# A two-helix minibinder against a YbaK domain protein

The target is a YbaK/prolyl-tRNA synthetases associated domain-containing protein from Spironucleus salmonicida.

Target sequence: MKNRQFNLKLMNQNIESKMEKLCEYLQIQNDDDVINCLAQAYRHKLKSVYAIKVHDHYYNLELQERPNFIGSYCKNTNQLTKAIIYENRFAPIDLFDVEFSRYYILIFQYSRKFSMTKFNQFVKNEARKSQLYKLNTKSNYKWQFADEHIAKDLTGADHNGMSFIGLKNLQIPIIIDQSIEEEYIFVGGLHPLVKARLVVQQIIDSFKTYTVDITTQNE

Starting minibinder, 88 residues: DDDDDDDDDDDDERMRIEIISLAFDRVDSMDRLADDDDDDDDDDDDDAARVERIADTIKNADALLNRALALLEEIERRVARRRRRRRR

Predicted structure:
């Protein structure tokens, strides 16, 4: 009994040594949440992914301080984005056309402010083009931000880790703010303290995306 | 008809993805260990069976990591071969 428990402890230590060796070679942080983020990103054919677990002090920092805390791969605050889920309560749960979807994932920079007016105008314009639905704003649209449990169900991500990397239903439209001019952006990594740097063009190529002007300048 | 030069970067990326997937599968194996610790099992047969399940889980995790290390060595060989060809 005791010799067997000792052997199991040595085997676990050997496993951790092998993990350290692999992570050192791959230049990734030896952390299970980081590894999960990378695995999910690669399943969506995102390449050149960088992921890091930040110290929990990160969310106490002013936005301008966060790039230095992340490190040299983050050049400035314009690379820092957030994802939110905007829900049309009147859309059927199984519809995902951009003019009439139950859920929309919105991606925009922390340095900018989401504009519901701009987003609603985009959807109106798509509805005018639609031949599939007879849409009007009073009968077909009731907007709200999705609850945390809905975000968890759709992506597997915790509150501050919200990200499309874990998105289970690839038909859900992803709205990328037009003001994002950066080649690389940081998104949530499925865990509150994990951040992932992705190539924007690879996001566009791998998901159902629309580039839309949905923000205004922060004061 | 196969173009080995075009496939080198794709093969390297597939091997990197496999390494990461194997490392994540190790996490799942160790999570099953944690679930067993939460169970309140009082049977004598459970003691021997539980120790055997823990040992099997650790052996499976070790095998996954050995496969990941073998893939890493393969990547290193492919990179070295590519460097020798580029110097010509």
């Amino acid at each position: 009994m005791k010799n067997r428990q000792f052997n199991l402890k040595l085997m676990n230590q050997n496993i951790e040594s092998k993990m350290e060796k692999l992570c050192e070679y791959l230049q990734i942080q030896n952390d299970d949440d980081v590894i999960n983020c990378l695995a999910q990103a690669y399943r969506h054919k995102l390449k050149s992914v960088y992921a890091i677990k930040v110290h929990d002090h990160y969310y106490n920092l002013e936005l301008q301080e966060r790039p230095n805390f992340i490190g040299s791969y983050c050049k400035n605050t314009n690379q820092l984005t957030k994802a939110i889920i905007y829900e049309n309560r009147f859309a059927p749960i199984d519809l995902f056309d951009v003019e009439f979807s139950r859920y929309y994932i919105l991606i925009f920079q922390y340095s900018r402010k989401f504009s519901m007016t701009k987003f609603n105008q985009f959807v109106k314009n798509e509805a005018r083009k639609s031949q599939l639905y007879k849409l009007n704003t009073k009968s077909n649209y009731k907007w709200q931000f999705a609850d945390e449990h809905i975000a968890k169900d759709l992506t597997g991500a915790d509150h501050n880790g919200m990200s499309f990397i874990g998105l289970k239903n690839l038909q859900i439209p992803i709205i990328i703010d037009q003001s994002i001019e950066e080649e690389y952006i940081f998104v949530g990594g499925l865990h509150p303290l994990v951040k992932a740097r992705l190539v924007v063009q690879q996001i566009i190529d791998s998901f159902k995306t629309y580039t839309v002007d949905i923000t205004t300048q922060n004061e | 008809d196969d173009d080995d030069d075009d496939d080198d970067d794709d093969d390297d990326e597939r091997m990197r993805i496999e390494i990461i997937s194997l490392a994540f599968d190790r996490v799942d194996s160790m999570d099953r260990l944690a679930d067993d610790d939460d169970d309140d099992d009082d049977d004598d047969d459970d003691d021997a069976a539980r120790v055997e399940r823990i040992a099997d889980t650790i052996k499976n995790a070790d095998a996954l990591l050995n496969r990941a290390l073998a893939l890493l060595e393969e990547i290193e060989r492919r990179v070295a071969r590519r460097r020798r060809r580029r110097r010509r």

The site is mostly helical. Binder helix 1 lies against target Met19, Leu26, Asp32 and a patch formed by Leu38, Ala39 and Tyr42. Helix 2 runs from target Arg4, Leu8 and Met11 past Ile15, Lys18 and Leu22 to Tyr25.

All structures and binding effects here come from computation, not experiment. Each design is compared with the parent sequence, the best one up to that point.

## The central face around target Lys18 and Met19

Arg26Glu/Ala55Arg/Leu65Arg/Leu69Lys underperforms in silico. No reliable binding geometry emerges, so only the parent's contacts can be read. Binder Arg26 forms a salt bridge with target Asp32, which glutamate would tend to repel. Binder Leu65 and Leu69 both touch target Lys18, probably a poor neighbour for new positive charges.

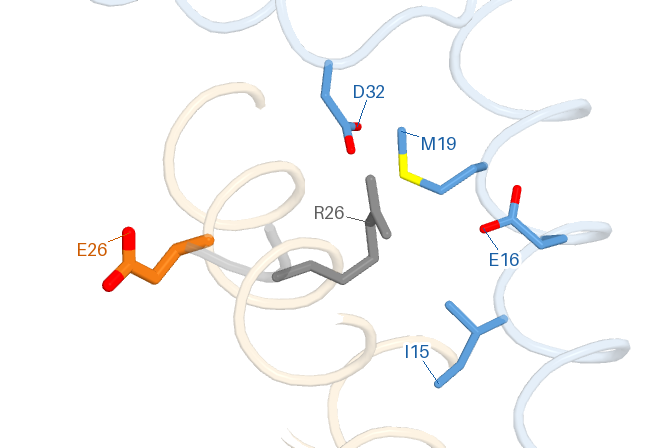
Arg26Glu laid onto the parent's pose near target Met19 and Asp32, with the old side chain gray, the new one orange and target residues blue. Here and below, any dashes link polar atoms that lie close in one sampled model; the text goes by what most predictions agree on, which may be fewer bonds.

With Ile20Val/Ile58Leu/Leu65Val/Leu69Arg, predicted affinity decreases sharply, and the binder's placement is uncertain. Three mutations keep their hydrocarbon character, but valine at binder position 65 may fall short of target Ile15 and Met19. Arginine at 69 again brings positive charge toward target Lys18 and Lys21.

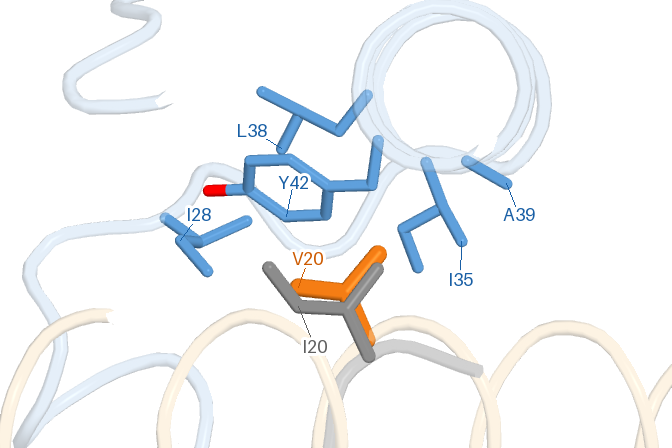
Ile20Val beside target Leu38, Ala39 and Tyr42.

Ile20Leu/Leu65Tyr comes out behind in the prediction, without a trustworthy model of the complex. Both binder positions originally meet largely nonpolar surfaces. Leucine's different branching or tyrosine's bulk could spoil the fit, which would make shape matter alongside hydrophobicity.

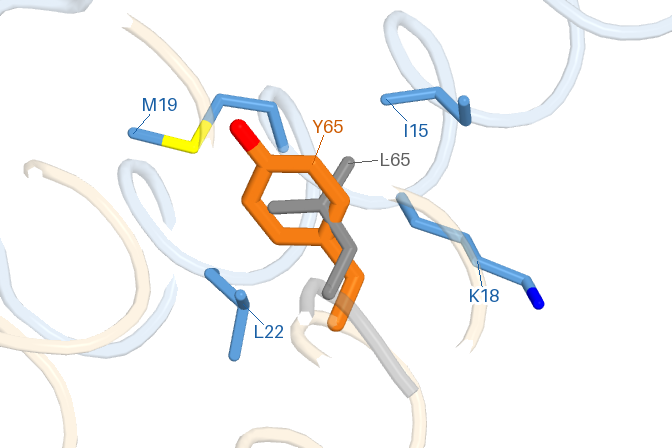
Leu65Tyr among target Ile15, Lys18, Met19 and Leu22.

Glu13Gln/Asp62Ala/Leu72Ile lowers predicted affinity and leaves the binding mode unresolved. Alanine cannot keep binder Asp62's salt bridge with target Lys18, one plausible cost. Isoleucine also reshapes the side chain resting on target Leu22 and Tyr25, while binder Glu13 has little contact to lose.

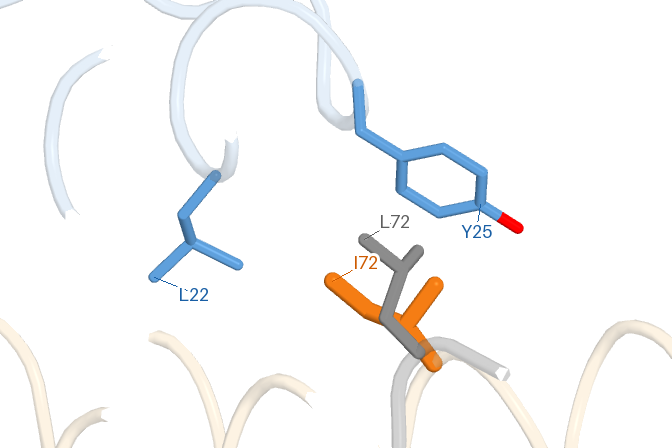
Leu72Ile next to target Leu22 and Tyr25.

## Target Asp32 and the Leu8–Met11 patch

Arg26Trp/Val51Asp/Ala55Tyr/Lys59Phe underperforms in silico, with no dependable pose. Tryptophan gives up the binder's salt bridge to target Asp32, and aspartate replaces a nonpolar contact with target Arg4. The rings at binder positions 55 and 59 may crowd target Leu8 and Met11.

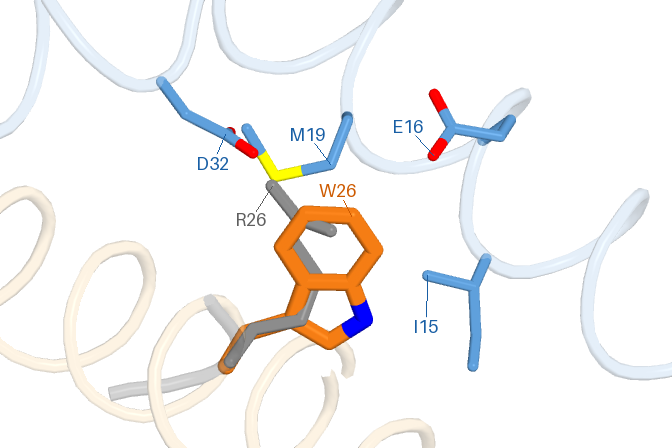
Arg26Trp laid onto the parent's pose near target Ile15, Glu16, Met19 and Asp32.

For Arg26Pro/Ile54Arg/Leu69Lys/Ile75Met, predicted affinity decreases, and the complex cannot be modelled with confidence. Proline lacks the backbone NH needed for helical hydrogen bonding and may distort helix 1. Charges also replace binder Ile54, against target Leu8, and binder Leu69, against target Leu22. Any of these could contribute.

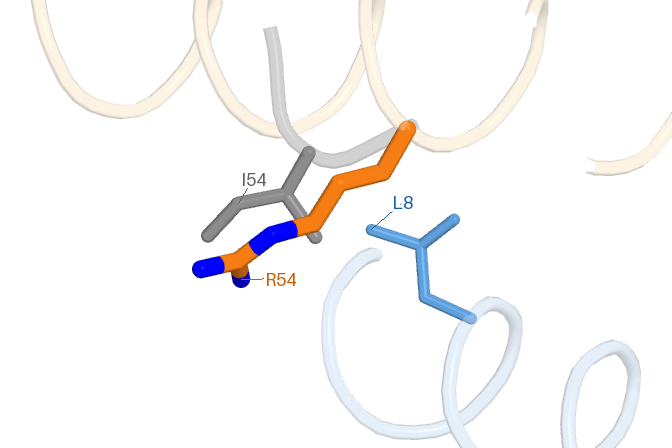
Ile54Arg beside target Leu8.

Ile58Phe/Leu65Trp falls behind in the prediction, again without a settled placement. Binder Ile58 lies against target Leu8 and Met11, and binder Leu65 against target Ile15, Lys18 and Met19. Large, rigid rings at these positions may hold the helices apart.

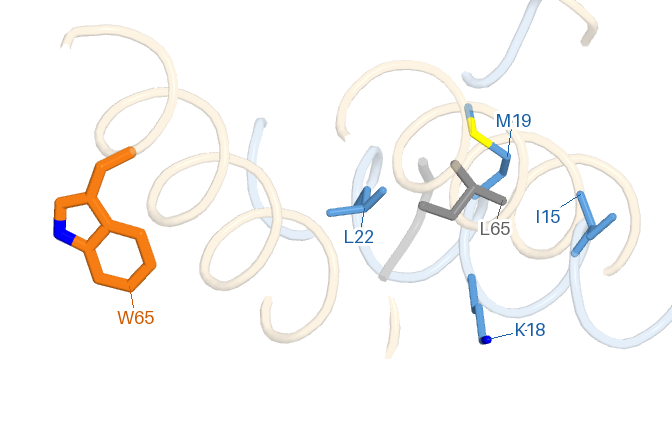
Leu65Trp laid onto the parent's pose beside target Ile15, Lys18, Met19 and Leu22.

## The Tyr42 patch and the surface around target Leu22

Ile20Val/Ala48Glu outperforms in silico and becomes the parent sequence. Binder Val20 keeps isoleucine's contacts with target Leu38, Ala39 and Tyr42, and position 48 has no lasting contact before or after. The contacts do not explain the gain. They do suggest that valine was not the main problem in the earlier design containing it.

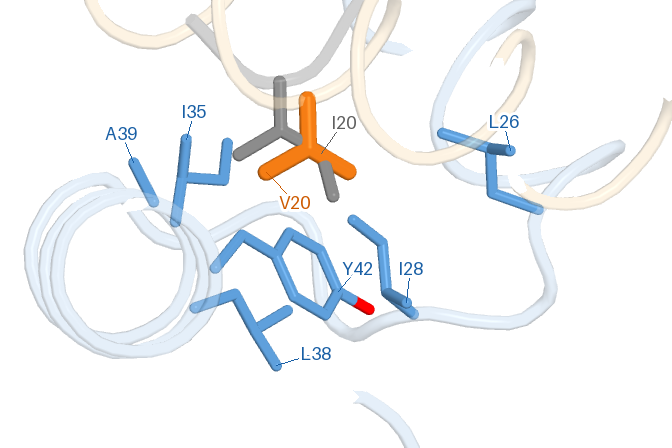
Ile20Val with target Ile35, Leu38, Ala39 and Tyr42.

With Leu69Phe/Glu76Asn, predicted affinity decreases. Binder Phe69 meets the same target residues as leucine: Lys18, Lys21 and Leu22. Binder Asn76 adds a hydrogen bond to target Tyr25, and binder Ile19 now reaches target Leu22. Nothing here accounts for the loss, a reminder that added contacts do not guarantee improvement.

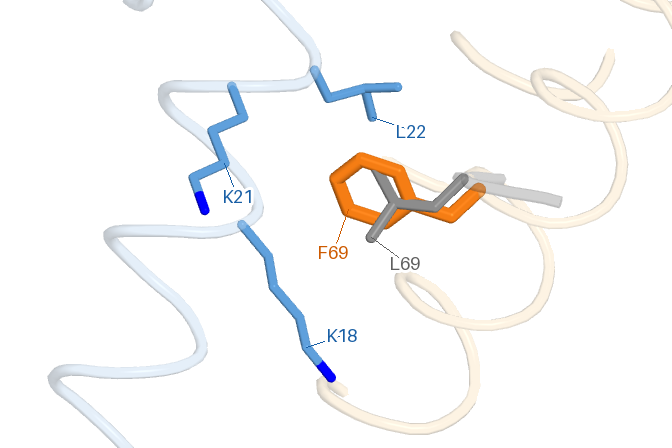
Leu69Phe against target Lys18, Lys21 and Leu22.

Ser21Thr/Ala23Leu/Ile58Leu/Leu69Phe comes out far ahead in the prediction, and all four mutations are carried forward. Binder Ala23 reaches only target Met19, whereas leucine extends to target Leu22 and Ile35, plausibly filling a hydrophobic gap.

Binder Leu58 adds target Leu8 to the parent's contacts with Met11 and Ile15, and binder Leu65 gains target Leu22. Binder Phe69 keeps leucine's partners, and Thr21 makes no stable contact. No single mutation can be credited, especially as Leu58 and Phe69 have each appeared in a losing design.

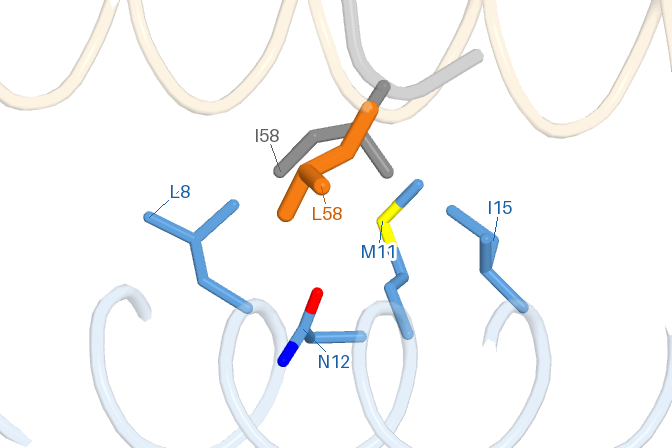
Ile58Leu among target Leu8, Met11, Asn12 and Ile15.

## Around target Ile15 and Lys18

Ala55Leu/Asp62Lys underperforms badly in silico. Binder Leu55 makes firmer contact with target Leu8 than alanine does. However, binder Asp62's salt bridge with target Lys18 and its close fit against Ile15 disappear, and lysine only grazes them. Since alanine at 62 also appears in a losing design, the negative charge probably matters.

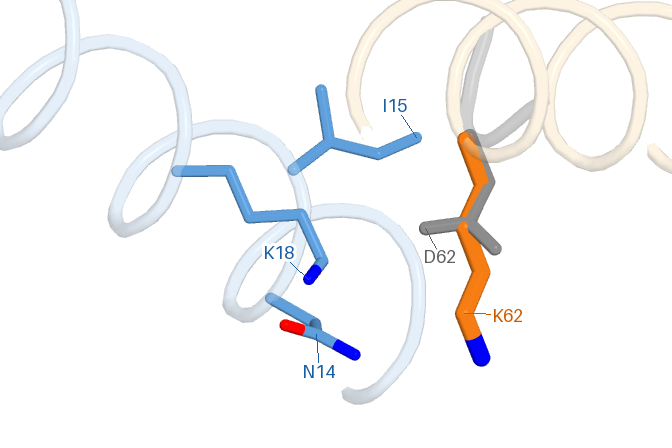
Asp62Lys near target Asn14, Ile15 and Lys18.

Ile17Gln/Ile19Thr/Leu58Ala brings a large decrease in predicted affinity, with no credible pose. In the parent, binder Ile17 covers target Tyr42, Ile19 covers target Leu26, and Leu58 spans target Leu8, Met11 and Ile15. Making these side chains polar or small likely weakens the hydrophobic hold of both helices at once.

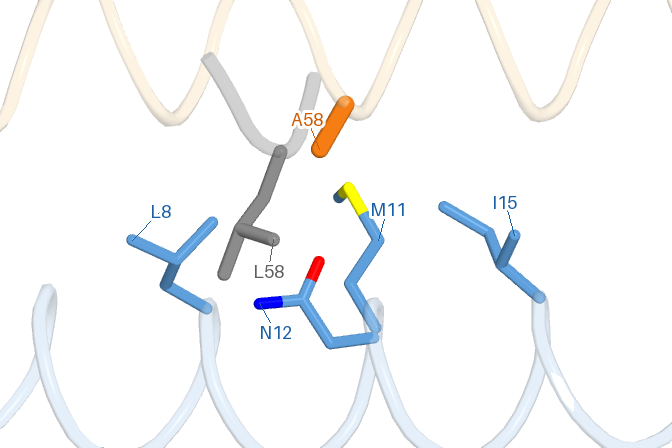
Leu58Ala facing target Leu8, Met11, Asn12 and Ile15.

With Asp25Arg/Asp31Asn/Asn66Asp, predicted affinity increases, and this design becomes the parent sequence. Binder position 66 exchanges a hydrogen bond to target Lys18 for a salt bridge, while Asn31 removes a negative charge close to target Asp32. Binder Arg25 has no persistent partner. Elsewhere, binder Glu13 gains a hydrogen bond to the backbone of target Ser48, and Val20 loses target Ala39. Better charge matching is a reasonable explanation, though no mutation is isolated.

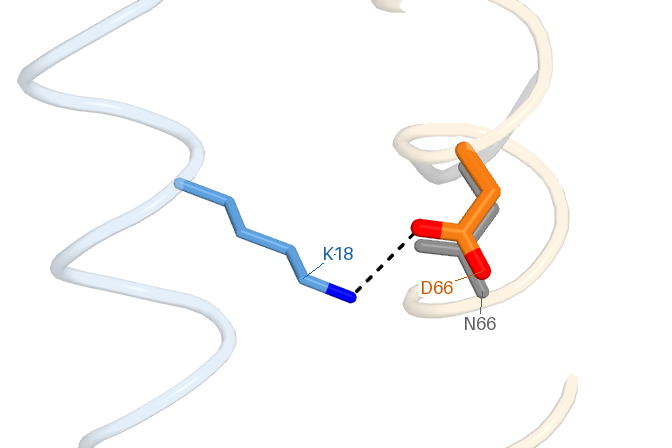
Asn66Asp beside target Lys18.

## The rim and the hydrophobic middle

Asp47Ala/Val51Ala/Glu73Lys comes out about level in the prediction, so the parent is retained. Binder positions 47 and 73 make no regular contact in either form. Binder Val51 now only brushes target Arg4 and Leu8, and alanine settles against Arg4. These peripheral positions seem tolerant.

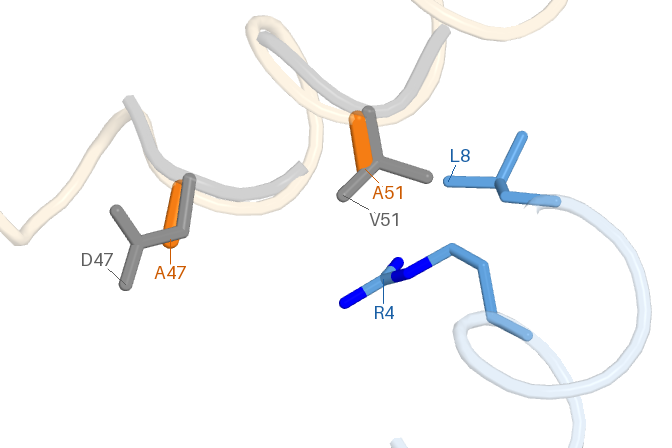
Val51Ala and Asp47Ala, with target Arg4 and Leu8.

For Arg16Val/Val27Asp/Leu65Ala, predicted affinity decreases steeply. Binder position 16 loses target Leu26. Binder Asp27 loses target Ile35 and puts a negative charge beside target Asp32. Shrinking binder Leu65 gives up target Ile15, Met19 and Leu22, leaving only Lys18, and the hydrogen bond to target Ser48 also goes. Binder Arg26 and Ala61 pick up target Ile15, apparently too little to offset the lost packing and added repulsion.

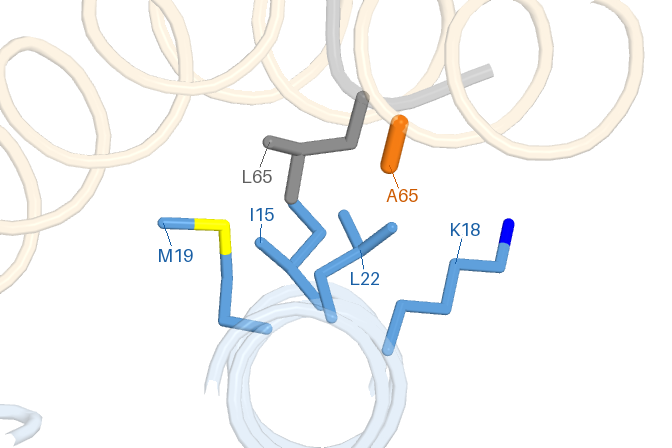
Leu65Ala facing target Ile15, Lys18, Met19 and Leu22.

Val20Ile/Phe24Ile/Leu58Lys underperforms in silico. Binder Ile20 regains target Ala39, Ile24 adds target Ile35, and Lys58 keeps leucine's neighbours while hydrogen-bonding to target Asn12. Meanwhile, binder Leu23 loses target Leu22, Val27 loses target Ile35, and Glu13 loses its bond to target Ser48. Those losses, or the cost of placing a charge against a hydrophobic patch, may outweigh the gains.

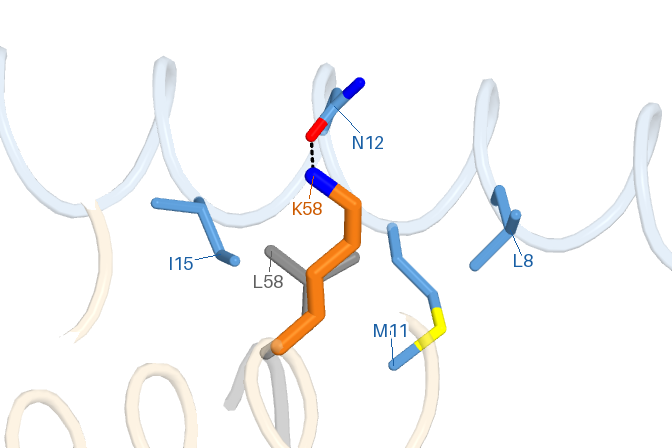
Leu58Lys among target Leu8, Met11, Asn12 and Ile15.

Asp4Glu/Asp47Ala leaves predicted affinity essentially unchanged, and neither mutation is kept. Both binder positions lack sustained contact with the target before and after, which fits the neutral result.

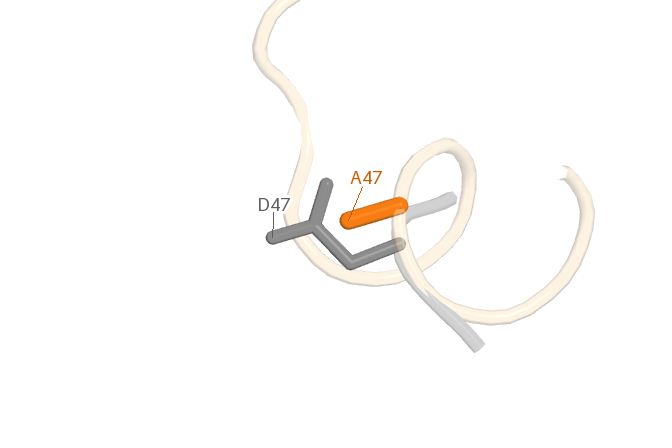
Asp47Ala, with no target residue close enough to be drawn.

## What the target wants from a binder

The best design combines Ile20Val/Ser21Thr/Ala23Leu/Asp25Arg/Asp31Asn/Ala48Glu/Ile58Leu/Asn66Asp/Leu69Phe. It comes out far ahead of the starting sequence in the prediction, and its interface is modelled with confidence.

Final sequence: DDDDDDDDDDDDERMRIEIVTLLFRRVDSMNRLADDDDDDDDDDDDDEARVERIADTLKNADALLDRAFALLEEIERRVARRRRRRRR

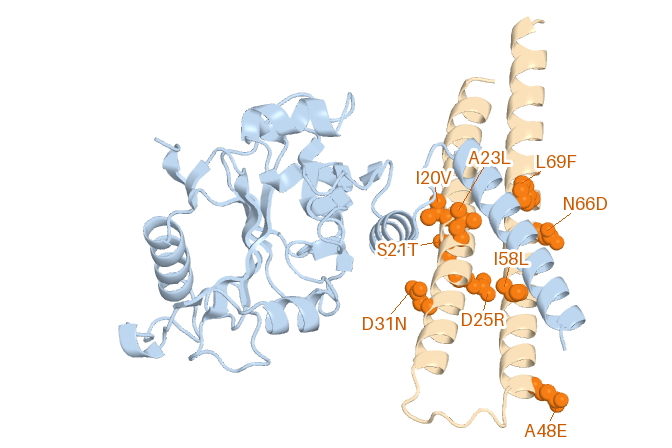
The final complex, with the target pale blue, the binder pale orange and side chains that differ from the start as orange spheres.

The predictions favor a hydrophobic middle built mostly from medium-sized aliphatic side chains. On helix 1, binder Ile17 and Val20 meet the target's Tyr42 patch, Ile19 covers target Leu26, and Leu23 spans target Met19, Leu22 and Ile35. On helix 2, binder Leu58 covers the stretch from target Leu8 to Ile15, and Leu65 continues to Leu22. Aromatic rings are accommodated at binder positions 24 and 69.

Around this middle, the predictions favor complementary charge. Binder Asp62 and Asp66 pair with target Lys18, and neutral residues at binder 27 and 31 avoid repelling target Asp32. Binder Arg26 lies against target Met19 and, in the final model, pairs with target Glu16.

The predictions disfavor designs with positive charge at binder 62, 65 or 69, acids near target Asp32, and small, charged or aromatic replacements at binder 58 and 65. Because every design changes several residues, these preferences are inferred from combinations.